Target, DUF2059 domain-containing protein from Xanthomonadaceae: MPAVATDSAASRLAQAARFDYATKLATTLALQGHIPKANFDCVAAIPLGTYTGPIAGFIGSKLNTDEIATALSFYESPVGGKYTQYGIVQFYKLKAIPEDLTVPDIDKNEMQQIVAFSRSSAGVKLMAPDFSRGMVLAAKSAEDKELVACGYKGAL
Starting antibody, heavy and light variable domains, each numbered sequentially: VH: EVQLVQSGAEVKEPGSSVKVSCKASGGNLFPSTVSWVRQAPGQGLEWMGVIIPILPYINYAQKFQGRVTITADESTTTVYMELSSLRSDDTALYYCARDGLRTKKKKRYLRWLDPWGQGTLVTVSS VL: AIRMTQSPSSLSASVGDRVTITCRASQSIRYALNWYQQKPGKAPKVLIYGASNLASGVPSRFSGSGSGTDFTLTISRLQPEDFATYYCQQALGDPLSFGGGTKVEIK

Modelled complex:
């Protein structure tokens, strides 16, 4: 069996929480309208897998097996899906993206579940501002390689 | 029906800091999206920043970046705004307001500030 | 940041007058425009959200219209309690921004 640690729980968490999607989205929103269209179309086509592997590695370096399992239980739940979608809408808002996005209806009980997760050892780590920055940095080398291949010089 | 209650008026010296509190009547404001807006005497409304504690997400107007800190404390069920390095032109009424994206039926989300706190007068004198 | 230009900055009117206040955004904000009323010594109160939706408890003499960059608040028959300052506010995205305000005064 090849080493599958980065393919199993941590990889699954990166995808379920959409950390790979959000990291790529931050880059594509920063470049949209600021580089030639052909270069942007190339960047937009970068596979999510470019981000998933490095992010999964970072998750595995910071969270233990029990913390990853706790996070998966949350992010794969209906409430976790709502929380993730709410976070993605915030990224679009920072760039004044059109208002066609769906905002989840999070009720009081669902909010209490989110708060409870935020207090868990997994939640404390994952929801810290440092964690998001760490994921961006973990993916930076792989992303920069793809950006260069797309003809973007400024991101280097 | 929900009211936001802010801490009382303050008189501060230049160079000091002020921390204004905001609480929901009969509830916990910690999970709520909260914006802070100020109004200098005889002037218009000026957005200072927003917090969404559960994400977390914090964003400050550029003018206040580096001097303003917005926090939420679950243990006290309170949202705070702290403004440091005060100067005379920081004299203003400071409002908290419940913010956030709300679903408007099945069409789209909408965002507006409602309710507002009663305001906290901060006077900076020399 | 999206700049909001509100006009006029003040106006004088009589009870019963039709009052029109305009607001222009520096870029399209589609329908993401709110109107607030502020009376002296009071916090602002939302009148209209999403360009044209009347907030709960707001009299029907208030109406909002427009989309994109140009928006209008109309008071069809001004009442004594309507003498206040009115603010538009874009809510497309952070940073939020307000118009400069329109003070409606008794003639």
């Amino acid at each position: 069996m090849p080493a599958v640690a980065t393919d199993s729980a941590a990889s699954r968490l990166a995808q379920a929480a959409r950390f790979d999607y959000a990291t790529k989205l931050a880059t594509t929103l920063a470049l949209q309208g600021h580089i030639p269209k052909a270069n942007f179309d190339c960047v937009a086509a970068i596979p999510l897998g470019t981000y998933t592997g490095p992010i999964a590695g970072f998750i595995g370096s910071k969270l233990n097996t029990d913390e990853i399992a706790t996070a998966l239980s949350f992010y794969e739940s209906p409430v976790g899906g709502k929380y993730t979608q709410y976070g993605i809408v915030q990224f679009y808002k920072l760039k004044a993206i059109p208002e066609d996005l769906t905002v989840p209806d999070i009720d009081k009980n669902e909010m209490q579940q989110i708060v409870a997760f935020s207090r868990s050892s997994a939640g404390v780590k994952l929801m810290a501002p440092d964690f998001s920055r760490g994921m961006v940095l973990a993916a930076k080398s792989a992303e920069d390689k793809e950006l260069v291949a797309c003809g973007y010089k400024g991101a280097l | 029906e929900v009211q936001l209650v802010q801490s009382g008026a303050e008189v501060k010296e230049p160079g000091s800091s002020v921390k204004v509190s905001c609480k929901a009547s009969g509830g916990n404001l910690f999970p709520s999206t909260v914006s802070w807006v100020r109004q200098a005497p005889g002037q218009g409304l000026e957005w200072m920043g927003v917090i969404i504690p559960i994400l977390p997400y914090i964003n400050y107007a550029q003018k206040f970046q580096g001097r303003v800190t917005i926090t939420a404390d679950e243990s006290t069920t309170t949202v705070y705004m702290e403004l440091s390095s005060l100067r005379s032109d920081d004299t203003a009424l400071y409002y908290c307001a419940r913010d956030g994206l709300r679903t408007k039926k099945k069409k789209r989300y909408l965002r507006w500030l409602d309710p507002w706190g009663q305001g906290t007068l901060v006077t900076v004198s020399s | 940041a999206i700049r909001m230009t509100q006009s006029p900055s003040s106006l004088s009117a009589s009870v019963g007058d039709r009052v029109t206040i305009t607001c222009r955004a520096s870029q399209s904000i589609r329908y993401a425009l709110n109107w607030y009323q502020q009376k002296p010594g009071k916090a602002p109160k939302v009148l209209i959200y999403g360009a044209s939706n009347l907030a709960s408890g707001v009299p029907s003499r208030f109406s909002g219209s427009g989309s994109g960059t140009d928006f209008t608040l109309t008071i069809s028959r001004l009442q004594p309690e309507d003498f206040a300052t009115y603010y538009c506010q874009q809510a497309l995205g952070d940073p939020l921004s307000f118009g400069g305000g329109t003070k409606v005064e008794i003639k």
No laboratory measurements lie behind this account; the structures and the binding outcomes alike are computational predictions.

The first variant combined heavy I54V with light I29V + R30Q. In the starting design, the reference at this point, heavy Ile54 made a backbone hydrogen bond to the target's Tyr83 and packed against its Met111, while light Ile29 and Arg30 had no lasting contact with the target. A large predicted loss followed, and the reference was kept. The model could not place the variant reliably, so no new contacts can be read. Valine is smaller than isoleucine and may have filled the nonpolar site less well, but the three mutations were not separated.

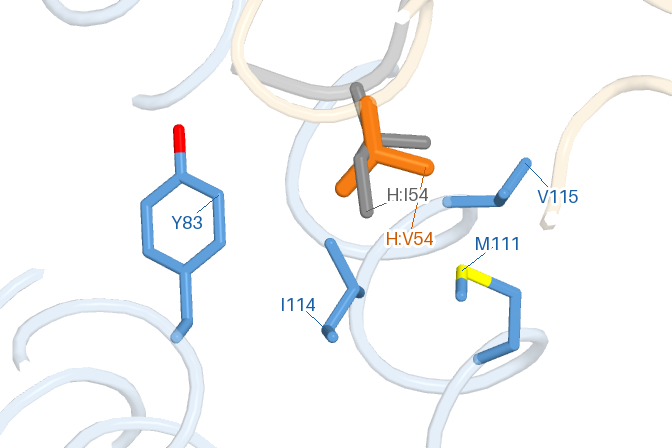
Close-up of heavy I54V, with the variant laid onto the earlier design's pose: old side chain gray, new one orange, and target residues Tyr83, Met111, Ile114 and Val115 blue. The close-ups each come from a single predicted structure, whose polar contacts are dashed; the text counts only contacts that most of the models share.

Next came heavy F30Y + R111H. Phe30 only grazed the target's Val115, and Arg111 sat near Lys93 of the target, two positive charges close together. This variant ranked far worse than the reference, which stayed in place. Again the predicted pose was too uncertain to interpret, and the modest contacts of the original residues do not account for so large a drop.

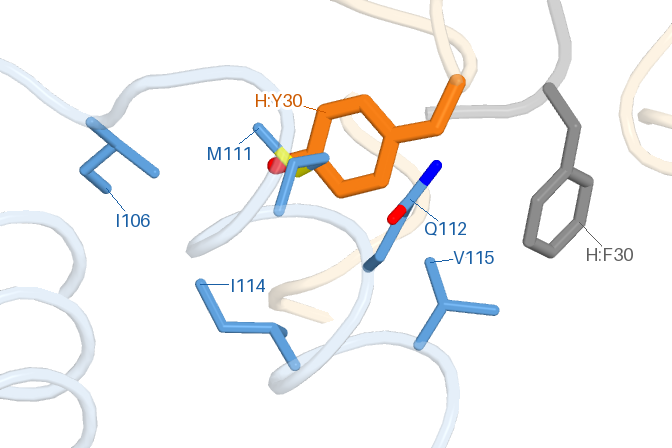
Close-up of heavy F30Y, with the variant laid onto the earlier design's pose and target residues Ile106, Met111, Gln112, Ile114 and Val115 shown.

The mutations heavy Y109L + light Y31W were then tested together. Heavy Tyr109 had packed on the target's Val89 and Val103, and light Tyr31 on its Glu99. The pair was predicted to boost binding, and it became the new reference. Leu109 kept the contact with Val89 only, and light Trp31 had no stable partner. Elsewhere, heavy Leu101 now reached the target's Gln90, and heavy Arg111 no longer crowded Lys93. The contacts do not clearly explain the gain, nor show which mutation brought it.

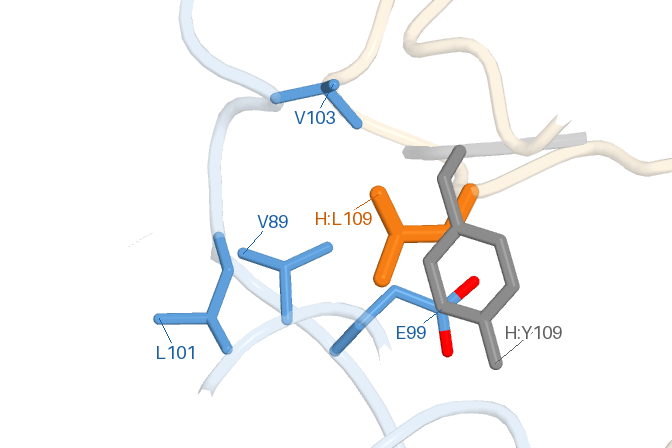
Close-up of heavy Y109L, with the old binder laid onto the new pose and target residues Val89, Glu99, Leu101 and Val103 shown.

A single mutation, heavy L109I, followed at the same position, where Leu109 packed on the target's Val89. Predicted binding was essentially unchanged, and the reference was retained. Ile109 packed on Val103 instead of Val89. Both side chains are nonpolar and equal in size, which probably explains why one contact could stand in for the other.

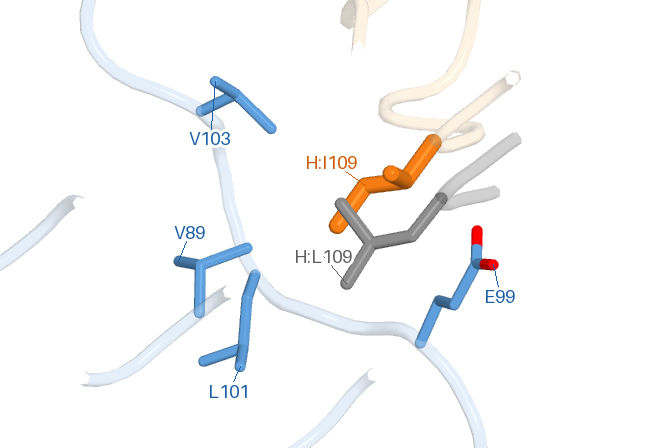
Close-up of heavy L109I, with target residues Val89, Glu99, Leu101 and Val103 shown.

Heavy I54V returned, this time with light G93K. In the current reference, Ile54 kept its backbone hydrogen bond to the target's Tyr83 and packed on Tyr86, Met111 and Ile114; light Gly93 lightly touched the target's Lys93 and Leu94. The variant was predicted to diminish binding severely and was not adopted. No dependable pose emerged. Besides the smaller side chain at heavy 54, the new light-chain lysine may have been repelled by the target's Lys93; the two effects cannot be told apart.

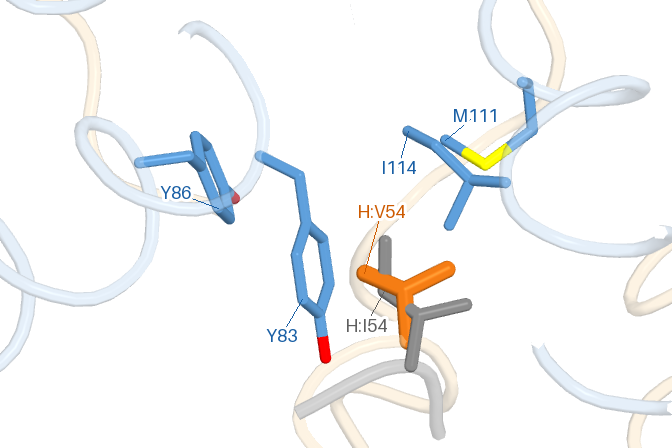
Close-up of heavy I54V, with target residues Tyr83, Tyr86, Met111 and Ile114 shown.

Three heavy-chain mutations came together in P31S + I52P + L109Y. Pro31 packed on the target's Met111, Ile52 on Tyr86 and Gln90, and Leu109 on Val89. The result was a large predicted loss, leaving the reference as it was. The arrangement of the variant could not be modelled with confidence. Proline at position 52 restricts the backbone and may have disturbed the loop, though either of the other changes could also have contributed.

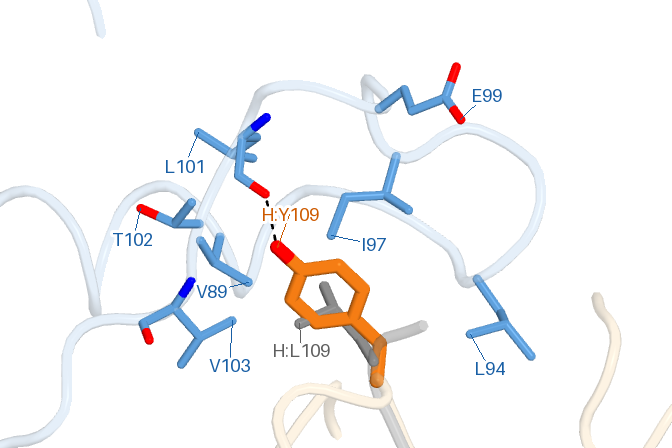
Close-up of heavy L109Y, with target residues Val89, Leu94, Ile97, Glu99, Leu101, Thr102 and Val103 shown.

In the light chain, A91W + L92E altered two neighbors that each made a backbone hydrogen bond to the target's Lys93; Leu92 also packed on Ala96. Predicted binding fell sharply, and the reference was unchanged. The model offered no reliable placement. Tryptophan is far larger than alanine and may not have fitted this close to the target, but the share due to L92E is unknown.

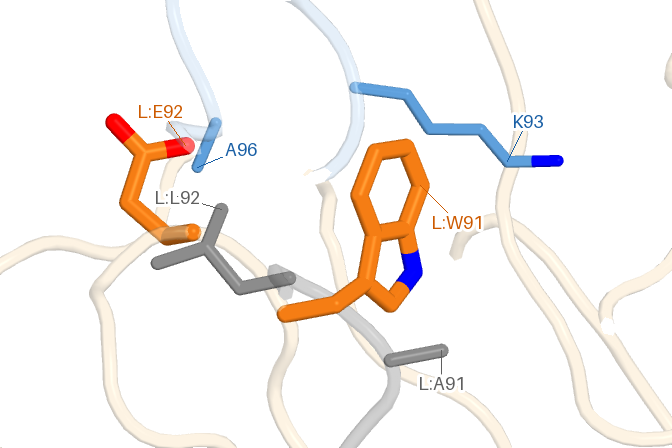
Close-up of light A91W and L92E, with target residues Lys93 and Ala96 shown.

The next variant carried heavy I54L + P56H. Ile54 still bonded through its backbone to the target's Tyr83 and packed on Tyr86, Met111 and Ile114, and Pro56 packed on Met127. It ranked better than the reference and replaced it. Leu54 preserved the backbone hydrogen bond and packed on Ile106 and Ile114, while His56 stayed against Met127. Heavy Arg111 was again near the target's Lys93, and heavy Thr103 lost a hydrogen bond to the backbone of Val103. Leucine retains the nonpolar bulk of isoleucine, which probably suits this site; how much His56 added was not isolated.

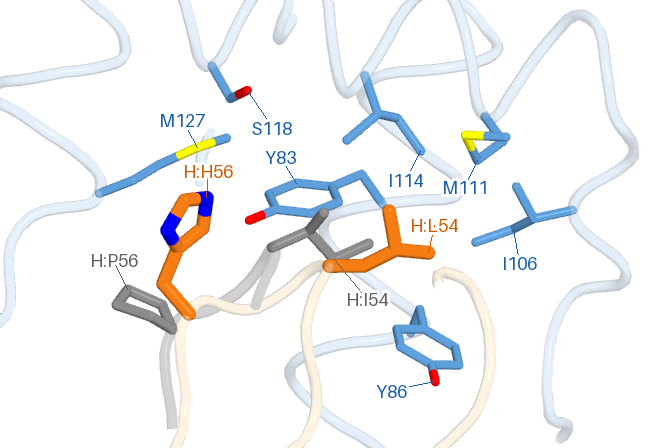
Close-up of heavy I54L and P56H, with target residues Tyr83, Tyr86, Ile106, Met111, Ile114, Ser118 and Met127 shown.

Heavy L55A + G100K changed a residue packed on the target's Tyr83, Tyr86, Gly87 and Gln90, along with a glycine that merely brushed Gln90. The variant ranked far worse, so both mutations were dropped. Ala55 kept only a slight touch on Tyr83, and Lys100 found no steady partner. New contacts from heavy Leu54 to Met111, and hydrogen bonds from His56 and Thr103 to the backbones of Met127 and Val103, did not make up for this; heavy Glu74 also stopped packing on Val115. The likely reason is the nonpolar surface lost with Leu55, although G100K was not tested separately.

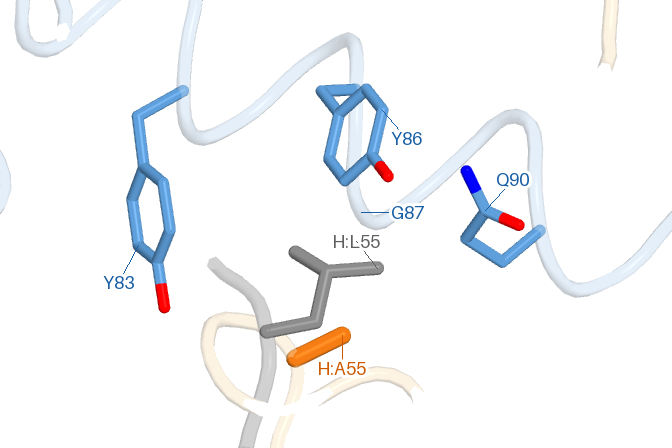
Close-up of heavy L55A, with target residues Tyr83, Tyr86, Gly87 and Gln90 shown.

Position 55 changed again in heavy L55E + L101I. Leu55 had the same four target neighbors as before, and Leu101 packed on the target's Val89 and Lys93. Once more the predicted loss was large, and the reference stood. The variant's pose was too uncertain to yield contacts. A charged glutamate in place of a nonpolar side chain between two tyrosines is a plausible cause, but L101I could have played a part.

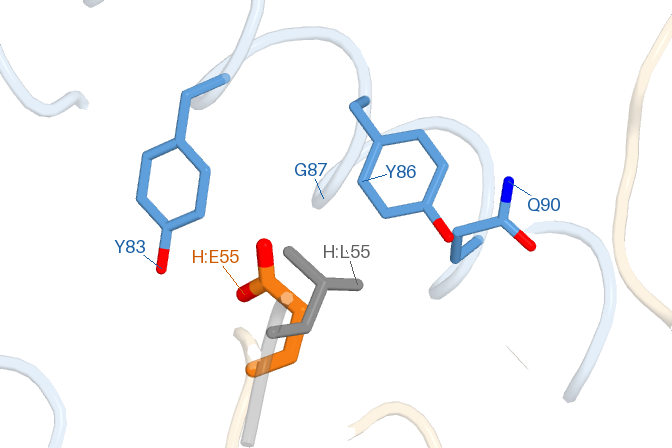
Close-up of heavy L55E, with target residues Tyr83, Tyr86, Gly87 and Gln90 shown.

Heavy I52A + L101F was combined with light D94N. Ile52 packed on the target's Tyr86 and Gln90, heavy Leu101 on Val89 and Lys93, and light Asp94 on Leu94. This variant was predicted to diminish binding strongly and was set aside. Its binding pose could not be resolved. Alanine would leave much of the space occupied by Ile52 empty, which may have mattered, yet nothing separates that from the other two changes.

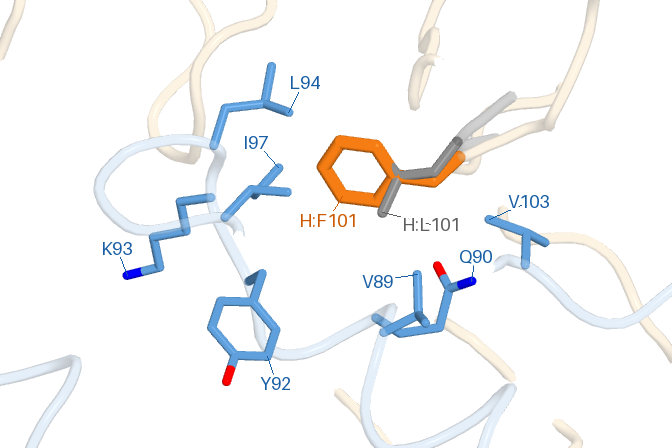
Close-up of heavy L101F, with target residues Val89, Gln90, Tyr92, Lys93, Leu94, Ile97 and Val103 shown.

Heavy H56P + L109I followed. His56 packed on the target's Met127, and Leu109 now on Val89, Ile97 and Leu101. The outcome was a large predicted loss, with no change of reference. The whole antibody shifted: Pro56 packed on the target's Ala128 and made a backbone hydrogen bond to Ser132, and Ile109 packed on Leu101 and Val103. Heavy Ile52 lost Tyr86, and Leu55 lost both Tyr83 and Tyr86. Those lost nonpolar contacts probably account for much of the drop. L109I had been neutral in an earlier reference, which hints at H56P but does not prove it.

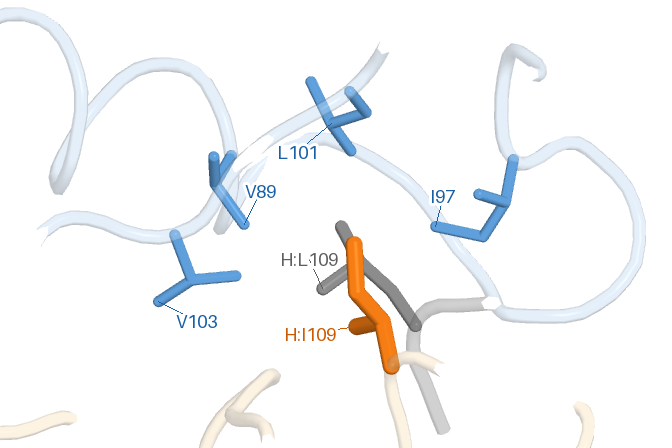
Close-up of heavy L109I, with target residues Val89, Ile97, Leu101 and Val103 shown.

Heavy I52F was tested by itself, replacing the isoleucine that packed on the target's Tyr86 and Gln90. Binding was predicted to be much weaker, and Ile52 was kept. No trustworthy pose was obtained. Since this was the only mutation, the loss belongs to it; phenylalanine is larger than isoleucine and may have been too bulky for the space.

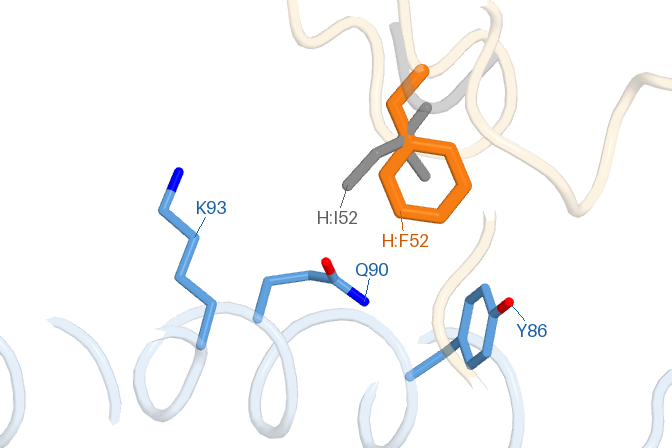
Close-up of heavy I52F, with target residues Tyr86, Gln90 and Lys93 shown.

Another single mutation, heavy R108Y, replaced an arginine without lasting target contact. It brought a predicted gain and became the reference. Tyr108 packed on the target's Pro98, a pairing of aromatic ring and proline that is often favorable and may explain the improvement. In addition, heavy Leu54 regained Tyr86, and heavy Arg111 packed on Leu94 rather than sitting close to the like charge of Lys93.

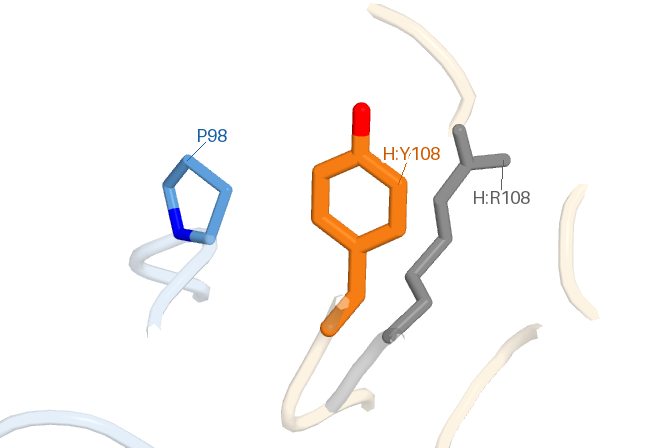
Close-up of heavy R108Y, with the old binder laid onto the new pose and target residue Pro98 shown.

The following variant joined heavy L54T + L101I to light L92F. Heavy Leu54 made its backbone hydrogen bond to the target's Tyr83 and packed on Tyr86; heavy Leu101 packed on Lys93; light Leu92 skimmed Leu94, Lys95 and Ala96. It ranked far worse, and the reference held. The prediction gave no clear pose. Threonine is smaller and more polar than leucine, a poor match for a nonpolar site, though the other mutations may have shared in the loss.

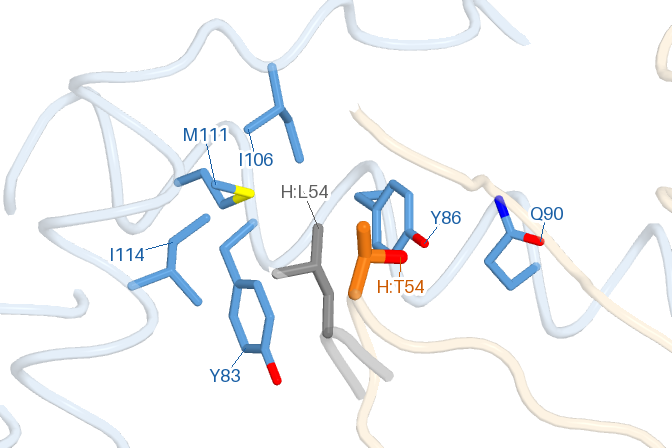
Close-up of heavy L54T, with the variant laid onto the earlier design's pose and target residues Tyr83, Tyr86, Gln90, Ile106, Met111 and Ile114 shown.

Heavy P31L + R111L was paired with light A91S. Pro31 made a backbone hydrogen bond to the target's Tyr86, Arg111 packed on Lys93 and Leu94, and light Ala91 grazed Ala96. The combination ranked better and was carried forward as the reference. Leu31 kept the hydrogen bond and added packing on Ile106 and Met111; Leu111 stayed on Lys93; light Ser91 lightly touched Lys93 and Ala96. Heavy Ile52 gained Leu94, Leu110 gained Ala96, and Arg102 formed a salt bridge with Asp100. Added nonpolar contact by Leu31 is a reasonable explanation, but the three mutations were never separated.

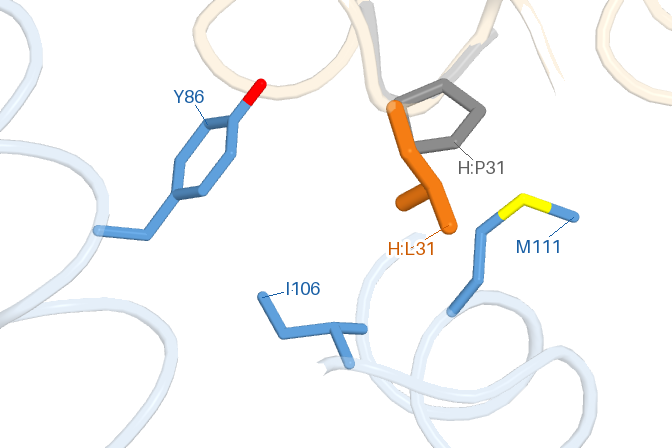
Close-up of heavy P31L, with target residues Tyr86, Ile106 and Met111 shown.

Heavy L31W + L109I was then joined with light R30H. Leu31 had the contacts just described, Leu109 packed on the target's Tyr92, Lys93 and Leu101, and light Arg30 now hydrogen-bonded to the backbones of Lys95 and Ala96. A large predicted loss resulted, and none of the three was kept. Trp31 retained its contacts and added packing on Tyr86, and Ile109 held Lys93 and Leu101, but light His30 had no steady contact. Heavy Phe30 lost Met111 and Val115, and the Arg102 salt bridge to Asp100 disappeared. These lost polar and nonpolar contacts plausibly outweighed the gain, without identifying one culprit.

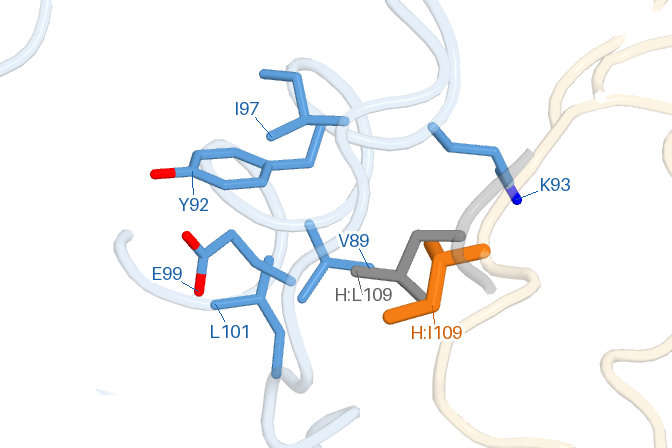
Close-up of heavy L109I, with target residues Val89, Tyr92, Lys93, Ile97, Glu99 and Leu101 shown.

The best design overall was therefore the variant with heavy P31L + R111L and light A91S, built on the earlier accepted changes: heavy Y109L, I54L, P56H and R108Y, and light Y31W. It ranked far better than the starting antibody, with a confidently predicted interface.

Final design, heavy and light variable domains: VH: EVQLVQSGAEVKEPGSSVKVSCKASGGNLFLSTVSWVRQAPGQGLEWMGVIIPLLHYINYAQKFQGRVTITADESTTTVYMELSSLRSDDTALYYCARDGLRTKKKKYLLLWLDPWGQGTLVTVSS VL: AIRMTQSPSSLSASVGDRVTITCRASQSIRWALNWYQQKPGKAPKVLIYGASNLASGVPSRFSGSGSGTDFTLTISRLQPEDFATYYCQQSLGDPLSFGGGTKVEIK

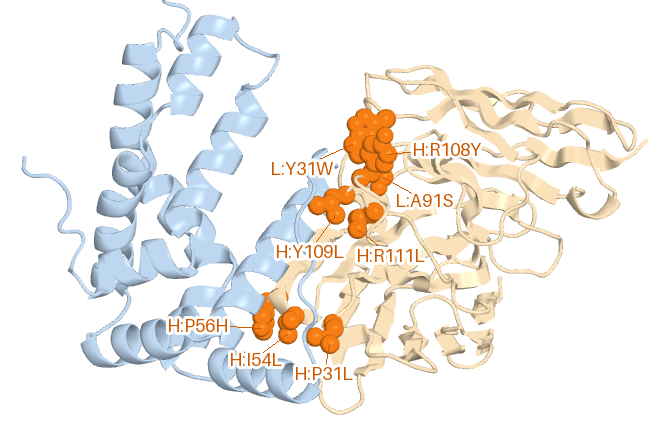
The whole final complex, with the target pale blue, the binder pale orange, and the side chains that differ from the start shown as orange spheres.

The predictions favor a nonpolar core on the target's helices, around Tyr83, Tyr86, Gln90, Met111 and Ile114. Heavy Ile52 is best left alone: phenylalanine failed by itself, and alanine and proline failed in combinations. At heavy 54, leucine was part of a gain, while valine and threonine appeared only in variants with large losses. Heavy Leu55 should stay large and nonpolar, since alanine and glutamate both accompanied severe losses. Leucine at heavy 31 looks suitable, whereas serine and tryptophan came with losses; all three were tested only alongside other changes.

Around the target's Lys93 to Leu101, tyrosine at heavy 108 has the clearest support, because it was tested alone and packs on Pro98. Leucine at heavy 109 is favored, with isoleucine equivalent in one setting but not shown to be safe in later ones. Leucine at heavy 111 is compatible with Lys93 and avoids placing a positive charge beside it, although its own contribution is unknown. Heavy Leu101 is prudently kept, as every variant that changed it lost heavily. Light position 91 seems to call for a small residue, and light Arg30 is worth keeping for its hydrogen bonds to the target backbone.

Charge pairs complete the predicted interface: heavy Asp99 with Lys93, heavy Arg102 with Asp100, and heavy Glu74 with Arg119. None of these three binder residues was mutated, so their importance remains an inference. What the predictions disfavor most consistently is shrinking or adding polarity to the nonpolar heavy-chain residues at 54 and 55, and changing the size of the residue at 52.